# Interface mutations in a nanobody against phosphoribosylglycinamide formyltransferase

The starting design is a nanobody (VHH) modelled against a helix, a strand and the adjoining loops of phosphoribosylglycinamide formyltransferase from Bacteroidota.

Target sequence: MKIAVFVSGSGSNLQNIIDAIQDGSLPNTEIAMVMADRDCYAVERSLDYDIPTFLLEEKKTFSEDADHNLEGENIDLIVLAGFLSILSKEFVEKWQGKIINIHPALLPKYGGKGMYGKHVHQAVLDAGDQVSGATVHFVTAGVDEGEIILQGEFAVEKTDEIADLQRKVAEVEKEIMIQAIQKLTEKIG

Starting nanobody: QVQLQESGGGLVQAGGSLRLSCAASEHTRRLRTFGWFRQAPGKEREFVAAILSNGGRTYYADSVKGRFTISRDNAKRTQYLQMSSLKPEDTAVYYCAAVDYYTGRQTPSVYAYWGQGTQVTVSS

Folding the sequences together gives this model.
């Protein structure tokens, strides 16, 4: 299965996928390219592994430019891994059923605009939630409404701070992202 | 629409130095990887050096490491190849190349845009 990974930040989930390919946990998966919507650390991660990396800084044309780079490359799956830009309706409809996203919350809670990174964790703490987690889901033209593939949970302790939630969710994200890719590879094969 | 033009080639004695330049025409493409290749008569085009537009990474063929230095002035859309300690086996046509993504893989098939080449001749 050939995948393209879209990134906007540190690239921790990109690194998790790279590591899983290298250690044999994803034996039938390859990362054909990485697309970043801004200069970010994920670009350096992909370059460490000689992955073709597109930096597409024009927000208004990102979807068109990304689609152009995907054409003819036999991409089976697009993975949004810490990707913060909005994909156009036309792009999402063209790639229907082939785009997945990972989100650091138990969707449908804490989805939507502005809910990324620390903002999700702060909302969890502010609400006094006792459980949090991460979700891998298909992307549709609707806001965060795609079919859920996998979720993972962790307990929120009363003494937890944002850094504790970041650490706990990163462990869950690592597991469910790899499991989701494995599950989708089995459906193709 | 991207046009690349090499300059700075010529005849030089072994042990000497040359500096090659490659200027890109005005264009809307955001070029990210810039390379130099060379081709001797009867041989295939081979990689020499490459640099990424973010300035963080350079790549060199083993045969030129320590003797050649690649650099880039993004504002002038110009890349440079400083060649020192030249040997007769460095004699070739030198081509500059570019592509609109970052890559560490350095084969001719990676690059979309090519210059016309400039002759470098190193006499013994």
């Amino acid at each position: 299965m050939k995948i393209a990974v879209f990134v906007s930040g540190s690239g921790s989930n990109l690194q998790n996928i790279i590591d899983a390919i290298q250690d044999g946990s994803l034996p039938n998966t390859e990362i054909a390219m990485v697309m970043a919507d801004r200069d970010c650390y994920a670009v350096e991660r992909s370059l460490d592994y000689d992955i073709p990396t597109f930096l597409l800084e024009e927000k208004k044309t990102f979807s068109e430019d990304a689609d152009h780079n995907l054409e003819g490359e036999n991409i089976d799956l697009i993975v949004l891994a810490g990707f913060l830009s909005i994909l156009s309706k036309e792009f999402v409809e063209k790639w229907q059923g082939k785009i997945i996203n990972i989100h650091p919350a138990l969707l449908p809670k804490y989805g939507g605009k502005g809910m990324y990174g620390k903002h999700v964790h702060q909302a969890v703490l502010d609400a006094g939630d006792q459980v949090s987690g991460a979700t891998v889901h298909f992307v549709t033209a609707g806001v965060d409404e795609g079919e859920i593939i996998l979720q993972g949970e962790f307990a929120v302790e009363k003494t937890d701070e944002i850094a504790d939630l970041q650490r706990k969710v990163a462990e869950v994200e690592k597991e469910i992202m790899i499991q989701a890719i494995q599950k989708l590879t089995e459906k193709i094969g | 629409q991207v046009q690349l033009q090499e300059s700075g080639g010529g005849l030089v004695q072994a042990g000497g130095s040359l500096r090659l330049s490659c200027a890109a025409s005005e264009h809307t493409r955001r070029l990210r990887t810039f390379g130099w290749f060379r081709q001797a008569p009867g041989k295939e085009r081979e990689f020499v050096a490459a640099i990424l537009s973010n300035g963080g990474r350079t790549y060199y063929a083993d045969s030129v490491k320590g003797r050649f230095t690649i650099s880039r002035d993004n504002a002038k859309r110009t890349q440079y190849l400083q060649m020192s300690s030249l040997k007769p086996e460095d004699t070739a046509v030198y081509y500059c190349a570019a592509v609109d993504y970052y890559t560490g893989r350095q084969t001719p098939s990676v690059y979309a845009y090519w210059g016309q080449g400039t002759q470098v001749t190193v006499s013994s």

Residues are numbered sequentially along each chain, not by an antibody convention. All structures are computed, and each change in binding reflects how a predictive model rates the interface rather than a measurement.

CDR2 faces the helix. Binder L52 rests on target L47, binder N54 hydrogen-bonds to target E44, and binder R57 forms salt bridges with target E44 and D48 while also contacting L47 and the E44 backbone. CDR3 covers the strand, with Y101 against target P52 and F54, and Y102 against target V43, L47, T53 and L55. From CDR1, R32 engages target L55 and E57.

## CDR2 and the target helix

The mutation G55->R adds a long, positive side chain where the binder's glycine makes no stable target contact. The result is a predicted gain, and the mutation is carried forward. Binder R55 forms salt bridges with target D39 and E44 and lies against E44, so the benefit probably comes from complementing this acidic patch.

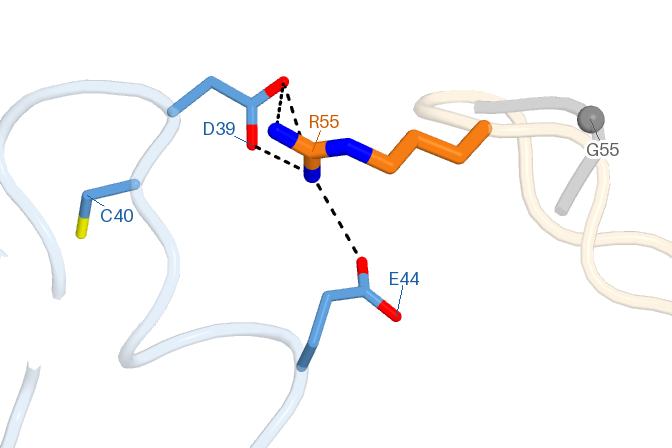
Binder G55->R with target D39, C40 and E44, showing the old side chain in gray, the new one in orange and target residues in blue. The close-ups each come from a single predicted structure, whose polar contacts are dashed; the text follows the consensus of the predictions, so the two can differ.

On that background, N54->D replaces the binder asparagine that hydrogen-bonds to target E44. This mutant outperforms the best design so far in silico by a wide margin and takes its place. Binder D54 has no steady partner on the target, and binder Y102 stops packing against target T53, so the direct contacts do not explain the gain. Binder R55 now lies against target V43 and L47, and the aspartate may help position it.

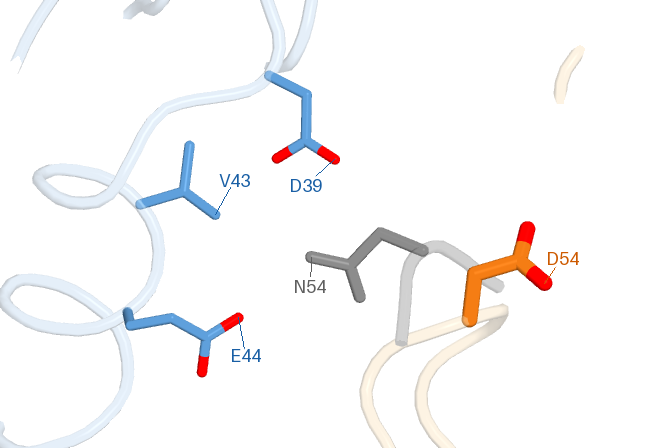
Binder N54->D with target V43, D39 and E44.

## The periphery in CDR3 and CDR1

With R55 and D54 in place, Y111->F removes the hydroxyl from a CDR3 tyrosine that has no lasting target contact. Predicted binding is essentially unchanged, and the mutation is not kept. Binder F111 also stays clear of the target, and a new contact between binder R105 and target P52 brings no evident benefit.

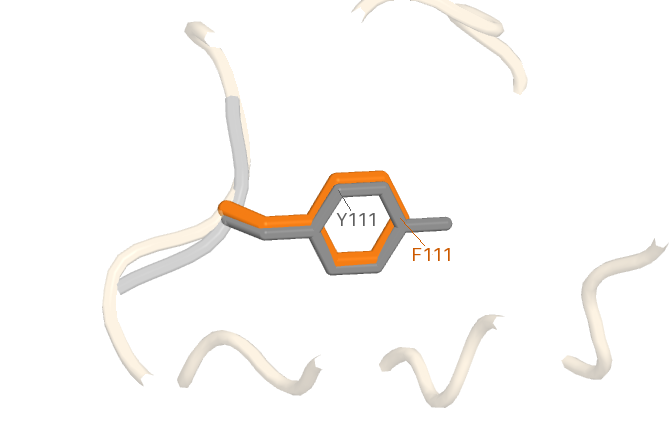
Binder Y111->F, with no target residue near enough to be drawn.

In CDR1, R30->K exchanges an arginine that, in the best design so far, forms a salt bridge with target E57. The exchange is computed to be neutral, and R30 stays. Lysine only grazes E57, which suggests that this salt bridge is dispensable, perhaps because binder R32 pairs with the same glutamate.

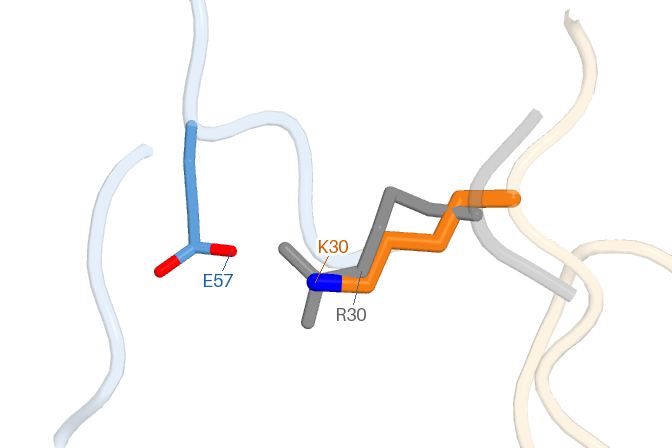
Binder R30->K beside target E57.

## The nonpolar surface around target L47 and F54

L52->V shortens the CDR2 leucine that rests on target L47. The mutation is predicted to destabilize the complex, so leucine is retained. Valine makes no consistent target contact, although binder Y102 regains its packing against target T53. The shorter side chain probably cannot span the distance to L47.

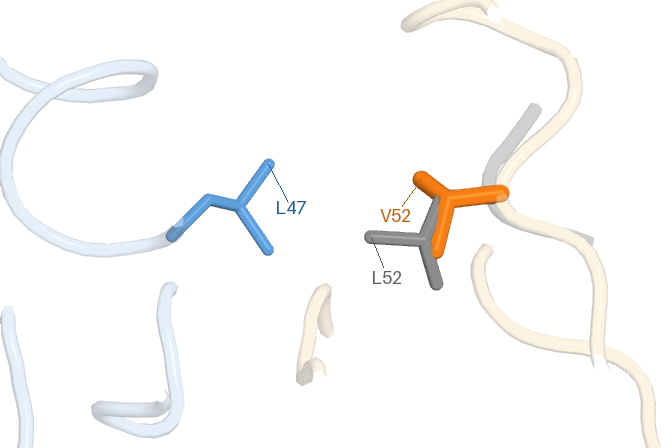
Binder L52->V beside target L47.

Binder Y101 lies over target P52 and F54, and Y101->V trades its ring for a small, branched side chain. The mutant underperforms in silico and is set aside. Valine still touches P52 and F54, and both it and binder Y102 now pack against target T53. Touching more residues apparently does not replace the broad face that a ring offers to proline and phenylalanine.

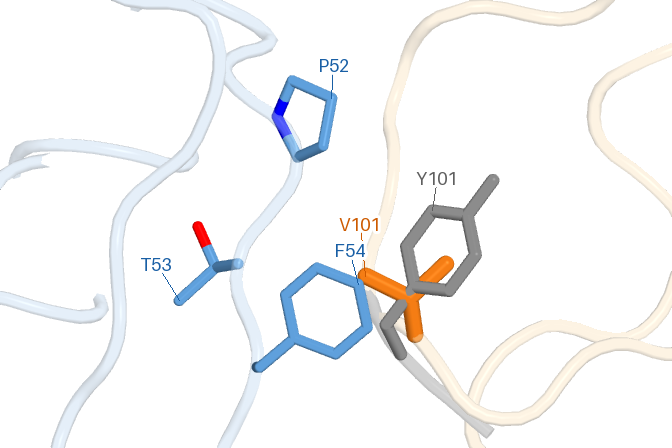
Binder Y101->V with target P52, T53 and F54.

## The acidic patch at target D39 and E44

In the best design so far, binder R55 forms salt bridges with target D39 and E44 and leans on V43 and L47. R55->K swaps its guanidinium group for an amine. There is no appreciable predicted gain or loss, and arginine remains. Lysine preserves the salt bridges and lies against target E44 and L47, suggesting that either long, positive side chain can serve.

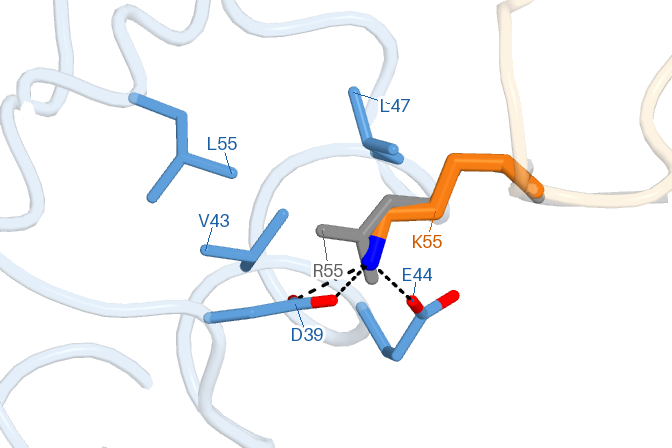
Binder R55->K with target D39, V43, E44, L47 and L55.

R55->D reverses the charge of the same binder residue, the partner of target D39 and E44. It is computed to be strongly unfavorable and is discarded. The nanobody can no longer be placed reliably on the target, so no new contacts can be assigned. Loss of the salt bridges is a likely cause, possibly compounded by repulsion between carboxylates.

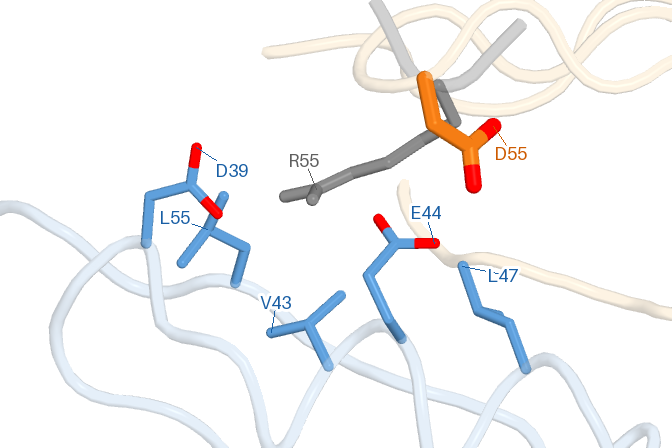
Binder R55->D, laid onto the earlier design's pose, with target D39, V43, E44, L47 and L55.

## Contacts along the strand and helix

Y101->I puts a branched aliphatic residue, larger than valine, in place of the binder ring that covers target P52 and F54. A large predicted loss follows, and tyrosine stays. The prediction yields no dependable arrangement of the complex. Together with the valine mutant, this suggests that hydrophobicity alone is insufficient, and that the site either favors a flat ring or tolerates beta-branching poorly.

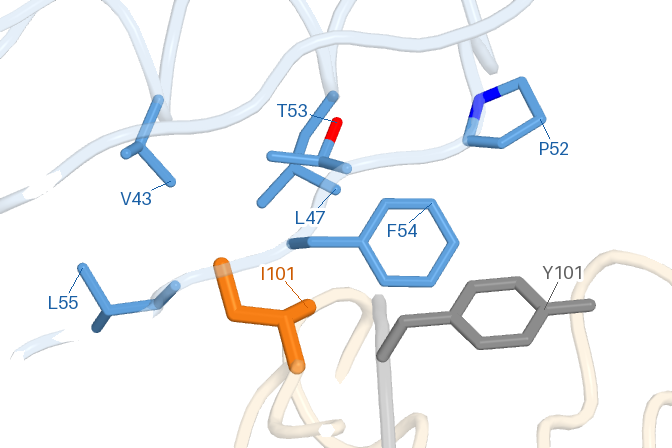
Binder Y101->I with target V43, L47, P52, T53, F54 and L55.

R55->N substitutes a short, neutral amide for the binder arginine paired with target D39 and E44. This mutant falls far below the best design so far in silico and is dropped. Its position on the target is uncertain. Since asparagine has no negative charge, losing the long, positive side chain appears damaging even without added repulsion.

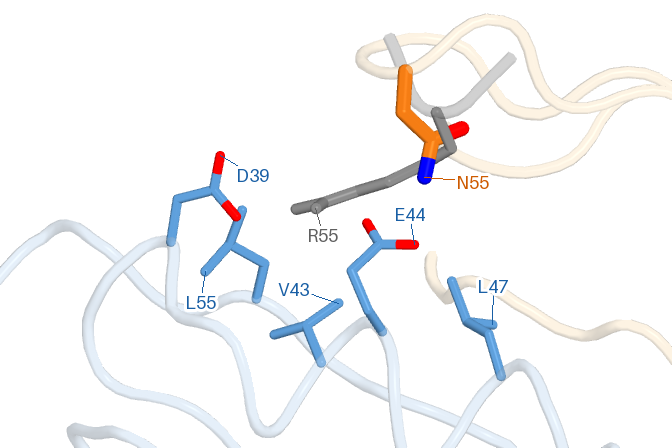
Binder R55->N with target D39, V43, E44, L47 and L55.

R32->Q alters the CDR1 arginine that lies against target L55, hydrogen-bonds to its backbone and forms a salt bridge with target E57. The mutation is predicted to destabilize the complex severely and is not adopted. Glutamine only brushes target T53 and L55, and the hydrogen bond and salt bridge are gone. Arginine probably matters here because it combines reach, charge and hydrogen bonding in one side chain.

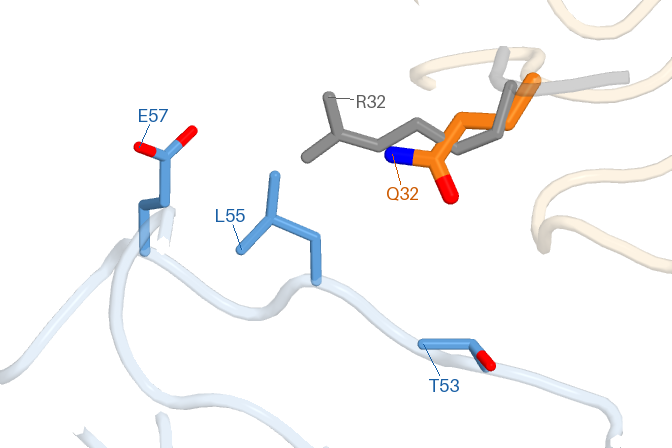
Binder R32->Q with target T53, L55 and E57.

Binder Y102 sits against target L47 and L55, and its backbone hydrogen-bonds to that of target T53. Y102->H gives it a smaller, more polar ring. The change is computed to be highly unfavorable, so tyrosine is kept. Histidine has the same partners and the same backbone hydrogen bond, so the contacts do not account for the loss. One possibility is that a polar imidazole is poorly suited to lying against these leucines.

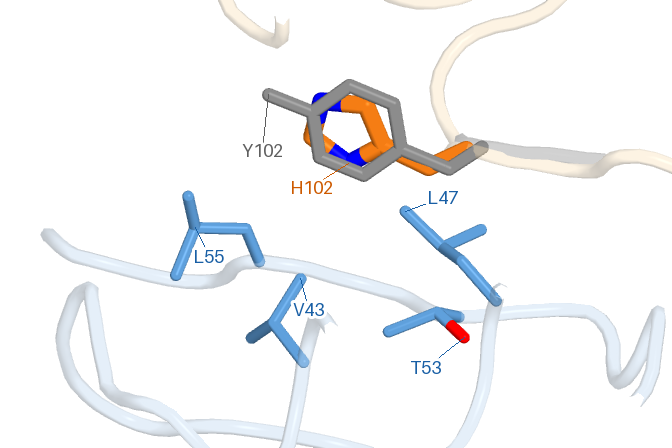
Binder Y102->H with target V43, L47, T53 and L55.

## CDR2 and CDR3 around the helix

Y59->F removes the hydroxyl from a CDR2 tyrosine with no persistent target contact. Predicted binding stays about level, and the best design so far is unchanged. Binder F59 does not engage the target either, so the hydroxyl seems to contribute little to the interface.

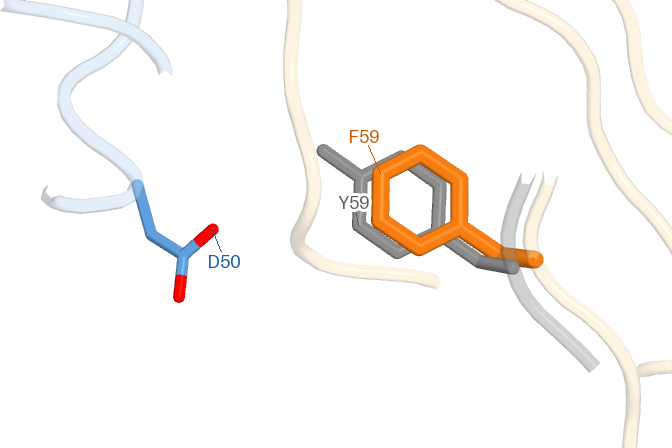
Binder Y59->F near target D50.

R55->I places a nonpolar side chain where the binder arginine meets target V43 and L47 as well as the acidic D39 and E44. The outcome is a large predicted loss, and the mutation is rejected. Isoleucine makes only glancing contact with V43, E44 and L47 and cannot form salt bridges. It appears to lack both the charge for the acidic patch and the length to pack well against the helix.

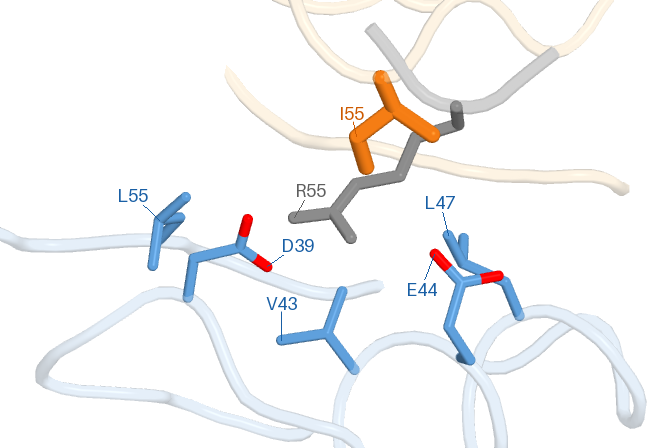
Binder R55->I with target D39, V43, E44, L47 and L55.

Y102->L replaces the binder ring against target L47 and L55 with an aliphatic side chain. The mutant underperforms in silico, though by less than the histidine mutant, and is not carried forward. Leucine keeps the contact with target L47 and the backbone hydrogen bond to target T53, but loses target L55. The leucine and histidine results together suggest that this position needs both size and a largely nonpolar surface.

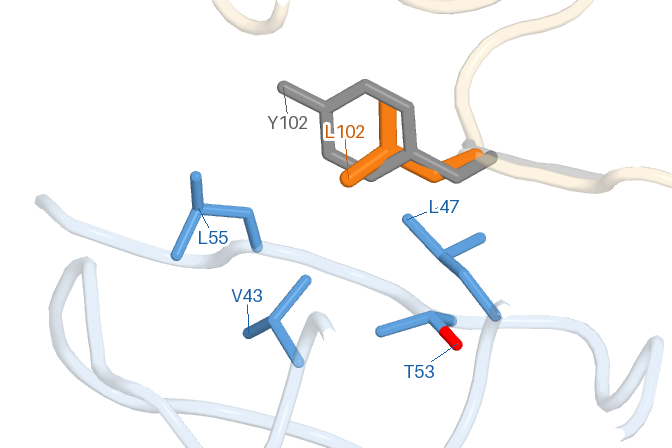
Binder Y102->L with target V43, L47, T53 and L55.

R55->W introduces a bulky aromatic group in place of the binder arginine that bridges target D39 and E44 and touches V43 and L47. Tryptophan is predicted to destabilize the complex greatly, and arginine is retained. No well-defined binding mode emerges. Bulk does not seem to substitute for charge, since lysine is the only tested replacement that matches arginine.

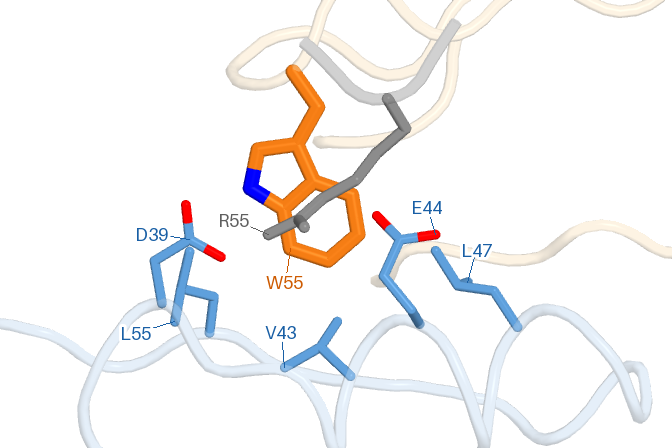
Binder R55->W with target D39, V43, E44, L47 and L55.

## The interface as a whole

The best design overall carries G55->R and N54->D. It far outperforms the starting nanobody in silico, and its interface is predicted with confidence.

Final nanobody: QVQLQESGGGLVQAGGSLRLSCAASEHTRRLRTFGWFRQAPGKEREFVAAILSDRGRTYYADSVKGRFTISRDNAKRTQYLQMSSLKPEDTAVYYCAAVDYYTGRQTPSVYAYWGQGTQVTVSS

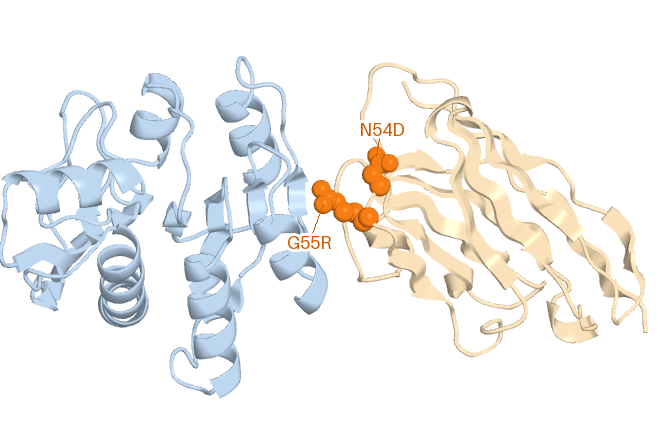
The final complex, with the target in pale blue, the binder in pale orange and the side chains that differ from the start as orange spheres.

Against this target, the predictions favor long, positive side chains at the acidic residues, with aromatic and aliphatic packing on the nonpolar surface between them. Binder position 55 does best as arginine or lysine, reaching target D39 and E44. Aspartate is favored over asparagine at binder position 54, although its role seems indirect and it is tested only alongside R55. At binder position 32, arginine is strongly preferred to glutamine for engaging target L55 and E57. Binder R57 pairs with target E44 and D48, but no mutant tests its contribution.

For packing, the predictions favor binder L52 against target L47, binder Y101 over target P52 and F54, and binder Y102 against target L47 and L55. Conservative mutations at binder positions 30, 59 and 111 make little computed difference. The binder changes predicted to weaken the complex, and so best avoided, are neutral or acidic residues at position 55, loss of the arginine at 32, a shorter side chain at 52, branched aliphatic residues at 101, and smaller or more polar residues at 102.